# An antibody Fv against an archaeal Sm-like protein

The starting design is an antibody Fv that sits across a short helix and the neighbouring strands and loops of its target, a putative snRNP Sm-like protein from Archaea.

Target: MTTQKPLDVLHNALGSPVIVSIKGGIEYRGKLTGYDMHMNLVMQNADEVKDGKAERRLGMVIIRGDSVVSISP

Starting design: VH: EVQLVESGGGLVQPGGSLRLSCAASGFTFSYYFLTWVRQAPGKGLEWIGYIFANSDIIYYASWAKSRSTISRDTSKNTVYLQMGSLRAEDMAVYYCARSLEILSMRLDAWGQGTTVTVSS VL: AIRMTQSPSSFSASTGDRVTITCQASESLLDYVSWYQQKPGKAPKLLIYYTDSLESGVPSRFSGSGSGTDFTLTISSLQPEDFATYYCAQVYVGTDITAVFGGGTKVEIK

Predicted structure:
Amino acid sequence: MTTQKPLDVLHNALGSPVIVSIKGGIEYRGKLTGYDMHMNLVMQNADEVKDGKAERRLGMVIIRGDSVVSISP
Amino acid sequence: EVQLVESGGGLVQPGGSLRLSCAASGFTFSYYFLTWVRQAPGKGLEWIGYIFANSDIIYYASWAKSRSTISRDTSKNTVYLQMGSLRAEDMAVYYCARSLEILSMRLDAWGQGTTVTVSS
Amino acid sequence: AIRMTQSPSSFSASTGDRVTITCQASESLLDYVSWYQQKPGKAPKLLIYYTDSLESGVPSRFSGSGSGTDFTLTISSLQPEDFATYYCAQVYVGTDITAVFGGGTKVEIK
């Protein structure tokens, strides 16, 4: 059994769809293309979802790590 | 031992093209981003682009996009840089470097570079 | 345009001197910079990442600091092997990802 560190889970999600929840009830759903050790995230083709409703589609977005509540690979 | 070895440099004609290789060893190739950086004689470092070795995540400097292609062959642990329409300002040492992630510019291992000379 | 302005471009110093090199980013979304040392004919070597984190194997006389758009590399007591050119670097994320190096600072023997 291999134990994964939290950043390894992010790393293994590079190139894959993820759901990122941030403070304020907002989610971003799209392809994870970058991260750093402070949990700053870069996503491509992200859908912004607020209160269960799709608000807009973004080409590229950076999400500051201090705003991240959860990440679902 | 972590190693990056660039090759494919040499003398090229203006308007010609280059194809450089960066062979990696001593680490898990598919886990890293590989970056191309160049340095013209007597000048500073200039980023060209990078590629995640295990996927199609590729980023280019704006000046490089129109005439450059970065690619990989995971079976050979190798990254390539192809660049066309070469000019005198493309004369440089071309380095490859690795990083675990792309946001911090933590390029923790570098090759020794390969030299491209563009004739006049 | 995204730029890193590095100063001074060169200067002369003696062994034992305290050396300070500055780097100013035209923009900053992430408050960190990396620093590189390069000797003639050699590849660059990473010294500092995340503004103030020392890369493994780098002597403790090297330190980094800064925030926002202003960053500093300090060598507390210059050694003979420290005469080299130093570069700062940062990634900018806007509509695209752009990595930028500063223009370099050459530290020469007085």
């Amino acid at each position: 059994m291999t134990t994964q560190k939290p950043l390894d889970v992010l790393h293994n999600a590079l190139g894959s769809p993820v759901i990122v929840s941030i403070k304020g009830g907002i989610e971003y759903r799209g392809k994870l293309t970058g991260y750093d050790m402070h949990m700053n995230l870069v996503m491509q083709n992200a859908d912004e979802v607020k209160d269960g409703k799709a608000e807009r589609r973004l080409g590229m977005v950076i999400i500051r790590g201090d705003s991240v509540v959860s990440i679902s690979p | 031992e972590v190693q990056l070895v660039e090759s494919g440099g040499g003398l090229v004609q203006p308007g010609g093209s280059l194809r450089l290789s960066c062979a990696a060893s001593g680490f898990t190739f598919s886990y890293y981003f590989l970056t191309w950086v160049r340095q013209a004689p007597g000048k500073g470092l200039e980023w060209i682009g990078y590629i995640f070795a295990n996927s199609d995540i590729i980023y280019y400097a704006s000046w490089a996009k129109s005439r450059s292609t970065i690619s990989r062959d995971t079976s050979k642990n190798t990254v390539y840089l192809q660049m066309g329409s070469l000019r005198a300002e493309d004369m440089a040492v071309y380095y490859c470097a690795r990083s675990l992630e792309i946001l911090s510019m933590r390029l923790d291992a570098w090759g020794q570079g390969t030299t491209v000379t563009v004739s006049s | 345009a995204i730029r890193m302005t590095q100063s001074p471009s060169s200067f002369s110093a003696s062994t034992g001197d305290r050396v300070t090199i500055t780097c100013q980013a035209s923009e900053s979304l992430l408050d960190y910079v990396s620093w590189y040392q390069q000797k003639p004919g050699k590849a660059p070597k990473l010294l500092i990442y995340y503004t103030d984190s020392l890369e493994s194997g780098v002597p403790s006389r090297f330190s980094g600091s800064g925030s926002g758009t202003d960053f500093t590399l300090t060598i507390s007591s210059l050694q003979p092997e420290d005469f080299a050119t130093y570069y700062c670097a940062q990634v900018y994320v806007g509509t695209d990802i752009t990595a930028v190096f500063g223009g370099g600072t050459k530290v020469e023997i007085k």

Every structure and outcome here comes from computer prediction, with nothing measured in an assay. Numbering runs sequentially along each chain, not by an antibody scheme. Binder residues are marked VH or VL, and unmarked residues belong to the target.

VH Y31, VH F52 and VH L100 gather around H11 in the helix, while VH F33, VH F52 and VH I57 cover L14. CDR-H3 lies along the strand from G34 to D36. VL Y32 and VL Y50 hold the stretch from D36 to H38, and VL L30, VL V93 and VL I97 cover the hydrophobic pair M60 and I62.

Each trial is compared with the baseline, the best design so far, which is initially the starting design.

## CDR-H2 beside H11 and L14

What does VH F52Y do? Predicted binding is about the same, and the baseline stays. Tyrosine keeps phenylalanine's packing against H11 and L14 and adds a hydrogen bond to H11. The hydroxyl seems to fit, but an extra bond need not bring a net gain.

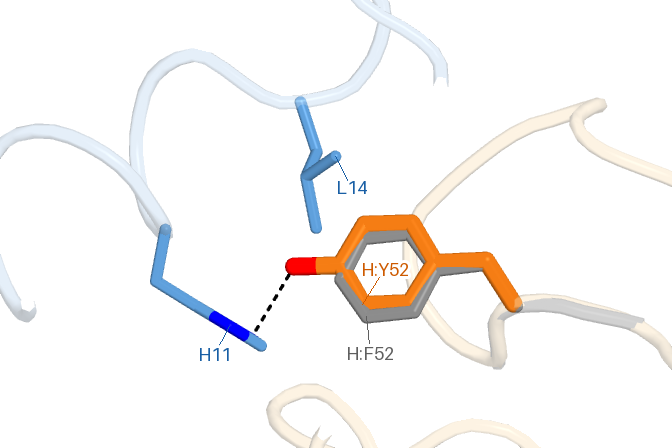
VH F52Y beside H11 and L14, with the old side chain gray, the new one orange and target residues blue. In every panel, a dashed line is a polar contact in that particular model; the text counts only contacts that most of the models share.

How does VH F52L fare with VL D96E? Predicted binding is much weaker, and no reliable pose emerges. Leucine removes the flat ring from H11 and L14, while glutamate lengthens an acidic side chain that only grazes M60 in the baseline. Either replacement could be responsible.

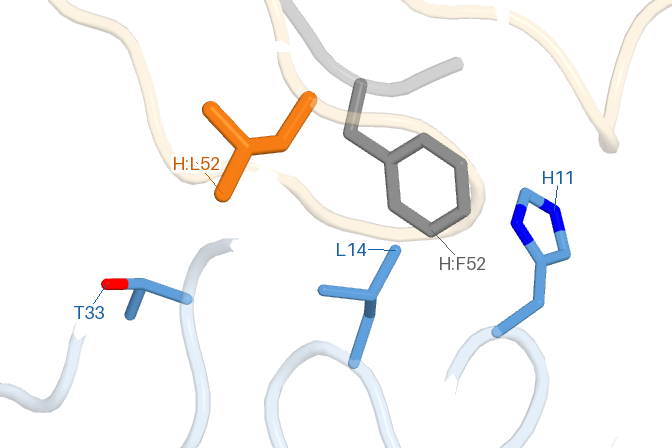
VH F52L with H11, L14 and T33.

What about VH F52Y/I57L with VL D96E? The modelled interface deteriorates sharply, leaving the placement uncertain. In the baseline, VH I57 rests on L14, G15 and T33, and leucine moves its branch point. Since VH F52Y is tolerated alone, suspicion falls on the other two replacements.

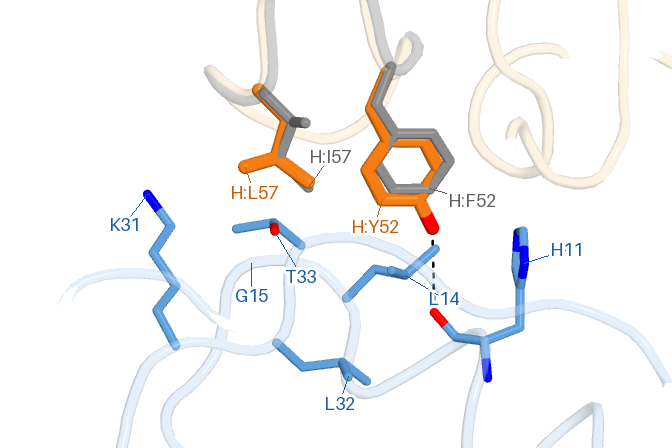
VH F52Y/I57L with H11, L14, G15 and K31 to T33.

## CDR-H3 along the strand

What follows from VH L100V/E101S? This is expected to be a far weaker binder, with no dependable pose. VH L100 normally lies against H11, and VH E101 against Y35 and D36. Both replacements are shorter, so they may leave gaps at the helix and strand together.

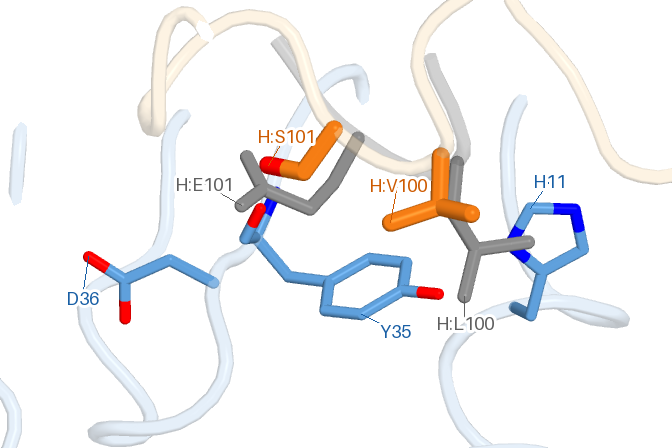
VH L100V/E101S laid onto the baseline pose, near H11, Y35 and D36.

How does the interface respond to VH Y59W/L103A? Predicted binding is much weaker, and the model cannot place the Fv confidently. Tryptophan lacks the hydroxyl with which VH Y59 can bond to T33. Alanine removes most of a leucine nestled among Y35, D36, N40 and V42, plausibly leaving a cavity, though the two effects cannot be separated.

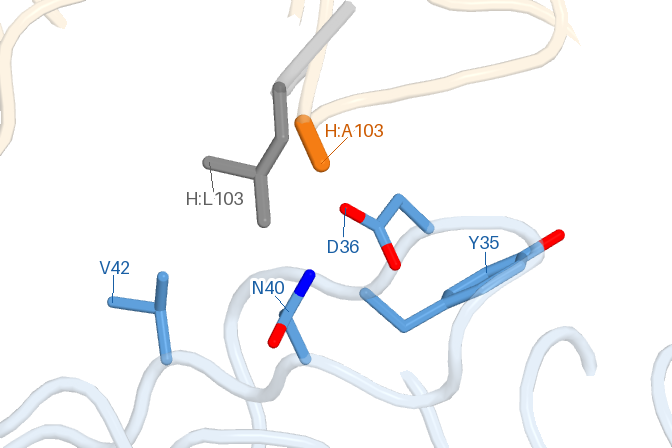
VH L103A laid onto the baseline pose, near Y35, D36, N40 and V42.

And VH L100V/L103D with VL D96G? The modelled interface deteriorates severely and has no trustworthy pose. Aspartate would put a negative charge beside D36 and the nonpolar V42, a likely mismatch. Shortening VH L100 at H11 and adding a flexible glycine to CDR-L3 may also contribute.

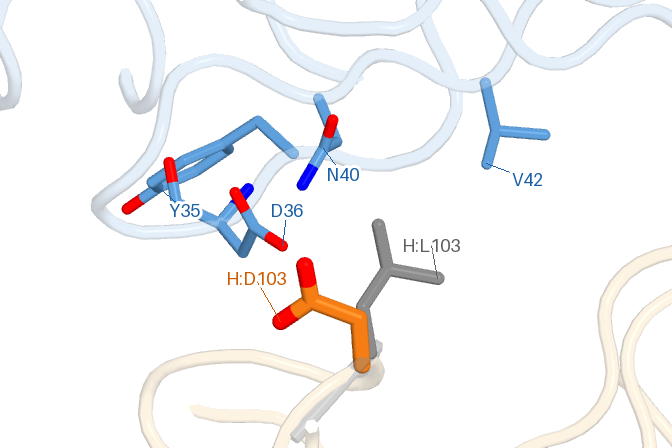
VH L103D laid onto the baseline pose, near Y35, D36, N40 and V42.

## CDR-H1 and CDR-L2

Does VH L34I make a difference? Predicted binding is essentially unchanged, and the replacement is not kept. Neither side chain makes a steady contact with the target, which may explain why swapping these similar hydrophobic residues matters so little.

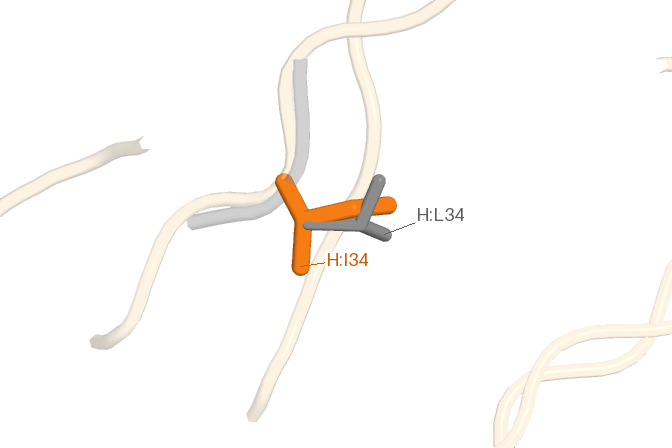
VH L34I, with no target residue close enough to draw.

What is the effect of VL Y50P? The design is expected to be a much weaker binder, and its pose becomes unreliable. Tyrosine packs against M37 and H38 and hydrogen-bonds to the backbone of M37. Proline has neither its reach nor its hydroxyl and may also distort CDR-L2. This single replacement shows that the position matters in the model.

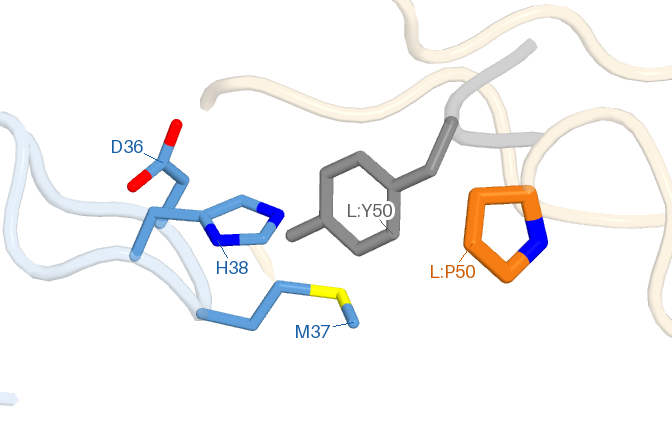
VL Y50P with D36, M37 and H38.

## VH 57 and the surface around T33

Where does VH I57T/L100Q with VL Y32H lead? Predicted binding is far weaker, with no confident placement. Threonine and glutamine bring polar groups to sites where hydrocarbon side chains meet L14 and H11. Histidine may be too short to reproduce the hydrogen bond from VL Y32 to D36. The individual costs are unknown.

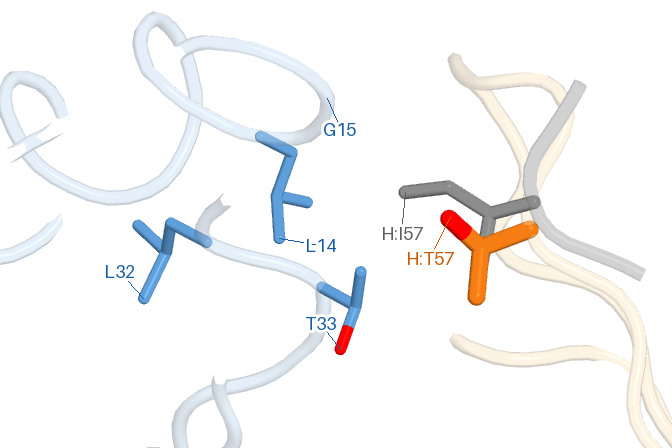
VH I57T with L14, G15, L32 and T33.

What happens with VH I57L and VL D96E? The modelled interface again deteriorates sharply and lacks a reliable pose. This pair therefore does harm even without VH F52Y. The baseline contacts, with L14, G15 and T33 for one and only marginally M60 for the other, do not explain why such conservative changes cost so much.

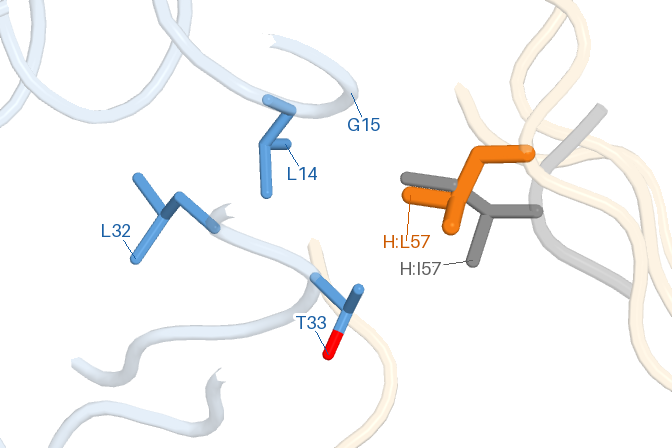
VH I57L with L14, G15, L32 and T33.

How about VH I57L/L100Y with VL G94L? Predicted binding is stronger, and this becomes the baseline. VH L57 keeps isoleucine's contacts and also reaches K31. VH Y100 sets an aromatic ring against H11, a reasonable partner for histidine, while VL L94 merely brushes M60, as glycine did.

Elsewhere, VH L103 takes over G34 from VH I102, and VL I97 reaches V42. VH Y31 loses its packing on H11, and VH Y59 its bond to T33. No single replacement can take the credit, but leucine at VH 57 is evidently acceptable in this company.

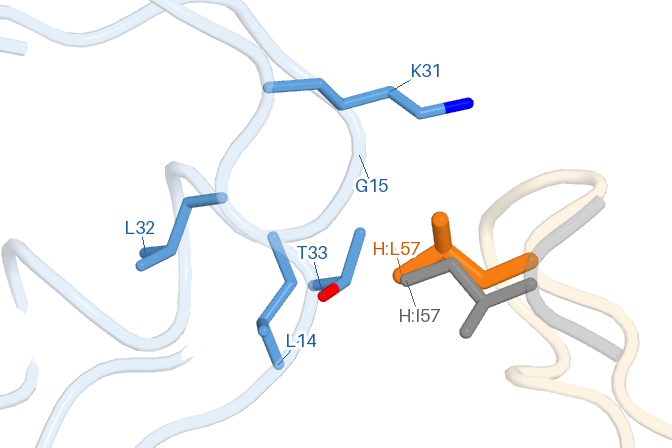
VH I57L with L14, G15 and K31 to T33.

## VH 31 at the helix

What does VH Y31R change? The modelled interface improves, and arginine joins the baseline. At this point tyrosine offers only a backbone hydrogen bond to H11. Arginine keeps that bond, packs against H11 and hydrogen-bonds to N12. Its long stem and polar tip appear well suited to this side of the helix.

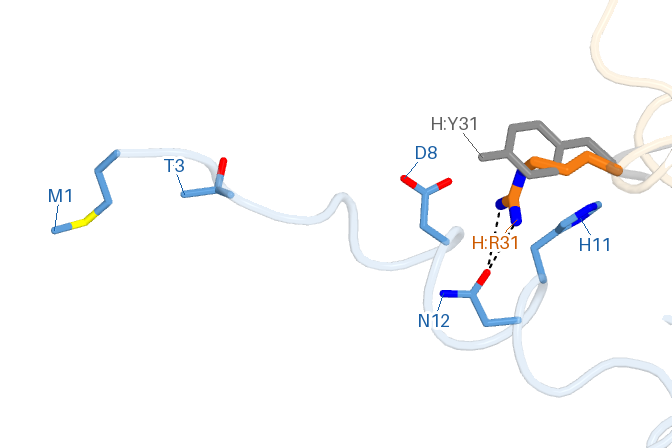
VH Y31R with M1, T3, D8, H11 and N12.

What comes of VH R31Y/L57A? Predicted binding is much weaker, and no convincing pose remains. Restoring tyrosine alone would simply recreate the previous baseline, which docks well, so the lost pose points to alanine. A methyl group is probably too small to cover L14, G15, K31 and T33.

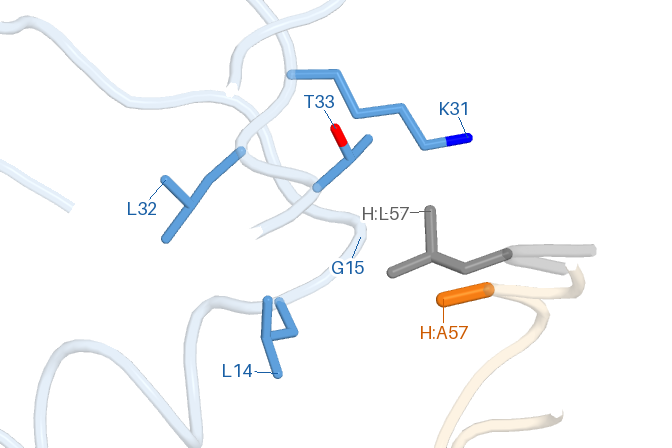
VH L57A with L14, G15 and K31 to T33.

How does VH R31Y/Y100L with VL D96E compare? It is expected to be a far weaker binder, although it keeps a pose. VH Y31 bonds to D8 instead of N12, both VH replacements still touch H11, and VL E96 stays marginal at M60. VH Y59 loses its packing on M60, and VH L103 on G34. Every trial containing VL D96E shows a large predicted loss, but none tests it alone.

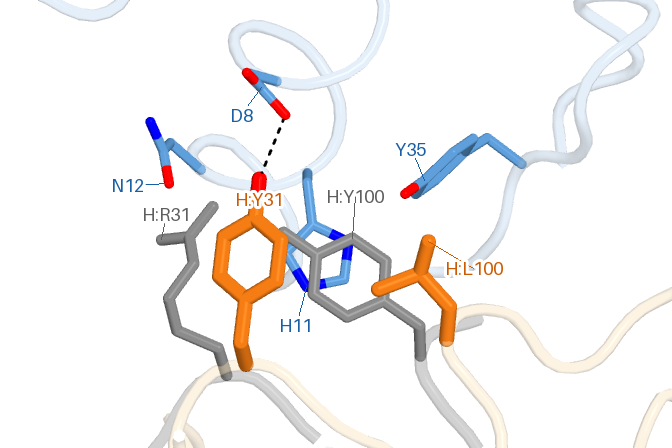
VH R31Y/Y100L with D8, H11, N12 and Y35.

## CDR-H2 and the residues around H11

What is the result of VH A53G/Y59Q? Predicted binding is stronger, and both replacements enter the baseline. VH 53 has no steady target contact before or after. VH Y59, by now bonding to Q44 and packing on M60, gives way to a glutamine that only skims them. The contacts do not explain the gain, though a more relaxed CDR-H2 is one possibility.

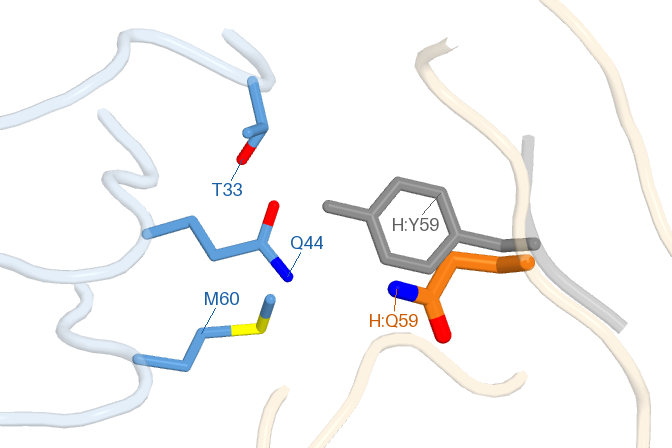
VH Y59Q with T33, Q44 and M60.

What does VH F52K/S55V bring? The modelled interface deteriorates greatly, and the pose is uncertain. Lysine puts a charge where phenylalanine covers the hydrophobic L14, probably a poor exchange. Valine adds branching where serine lightly touches L14 and G15, and could strain the loop.

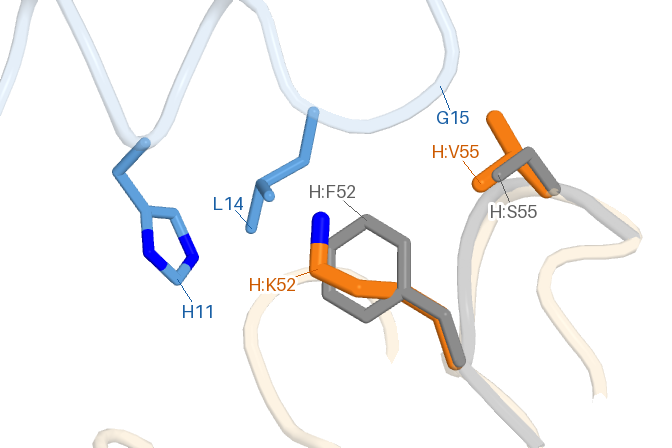
VH F52K/S55V laid onto the baseline pose, near H11, L14 and G15.

How does VH R31G/Y100R with VL D96G perform? Predicted binding is weaker. VH G31 keeps the backbone bond to H11 but loses arginine's packing and its bond to N12. VH R100 still touches H11 and forms a salt bridge with D8, while VL G96 has no steady contact. VH F52 regains H11, and VL I97 trades M60 for T33. The new salt bridge apparently cannot offset the other changes.

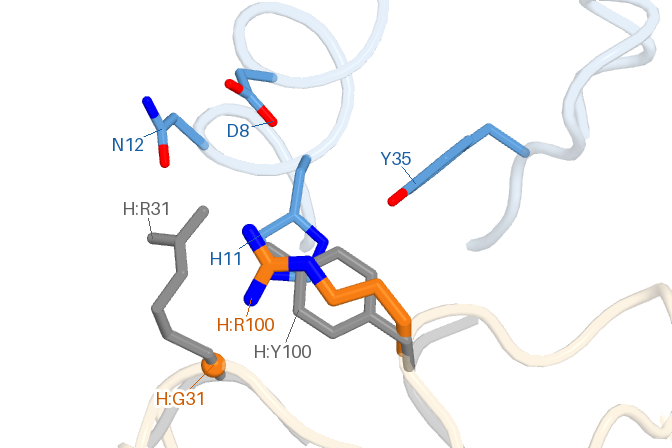
VH R31G/Y100R with D8, H11, N12 and Y35.

What about VH F52L/Y100L? This is expected to be a weaker binder. The leucines still touch L14 and H11 respectively, VH R31 gains a salt bridge with D8, and VH E101 gains packing on D36. Aromatic rings may cover this patch better than leucines, though the trial cannot say which ring matters more.

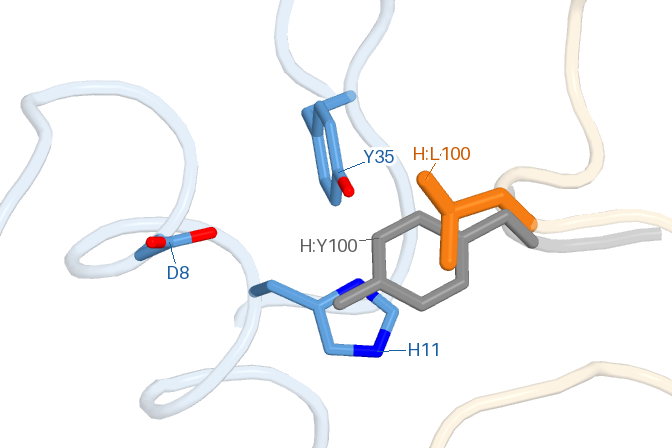
VH Y100L with D8, H11 and Y35.

## The interface as a whole

The best design carries VH Y31R/A53G/I57L/Y59Q/L100Y and VL G94L. Its modelled interface is confident, and its predicted binding is much stronger than that of the starting design.

Final design: VH: EVQLVESGGGLVQPGGSLRLSCAASGFTFSRYFLTWVRQAPGKGLEWIGYIFGNSDLIQYASWAKSRSTISRDTSKNTVYLQMGSLRAEDMAVYYCARSYEILSMRLDAWGQGTTVTVSS VL: AIRMTQSPSSFSASTGDRVTITCQASESLLDYVSWYQQKPGKAPKLLIYYTDSLESGVPSRFSGSGSGTDFTLTISSLQPEDFATYYCAQVYVLTDITAVFGGGTKVEIK

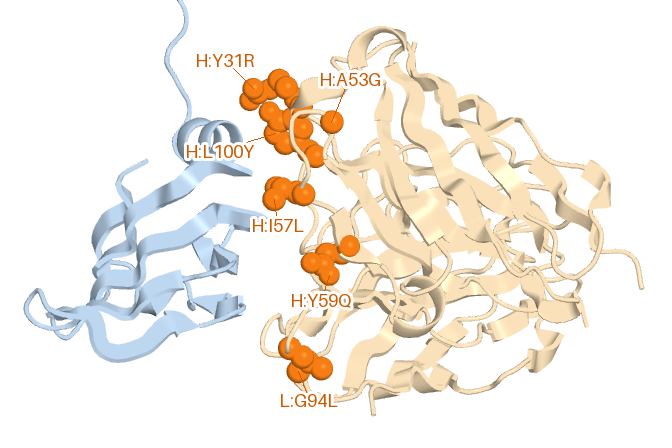
The final complex, with the target pale blue, the binder pale orange and side chains that differ from the start as orange spheres.

At the helix, the predictions favor arginine at VH 31, reaching H11 and N12, and more tentatively tyrosine at VH 100. Around L14, they favor an aromatic ring at VH 52 beside VH F33, and a substantial aliphatic side chain at VH 57. Glycine at VH 53 and glutamine at VH 59 are supported only as a pair.

Along the strands, the favored designs keep VH E101 against Y35 and a hydrophobic leucine at VH 103 between G34, Y35, D36 and V42. VL Y32 and VL Y50 supply rings and hydrogen bonds at D36 to H38. VL L29, VL L30, VL V93 and VL I97 give nonpolar cover to V42, M60 and I62, with VL L29 also making a backbone hydrogen bond with R64, although none of these four is varied here.

The clearest things to avoid are proline at VL 50 and alanine at VH 57. On the evidence of combined replacements, the predictions also disfavor charge at VH 52 or VH 103, shortened CDR-H3 side chains, and glutamate at VL 96. Overall they favor well-filled packing sites, and an added hydrogen bond or salt bridge does not by itself ensure stronger predicted binding.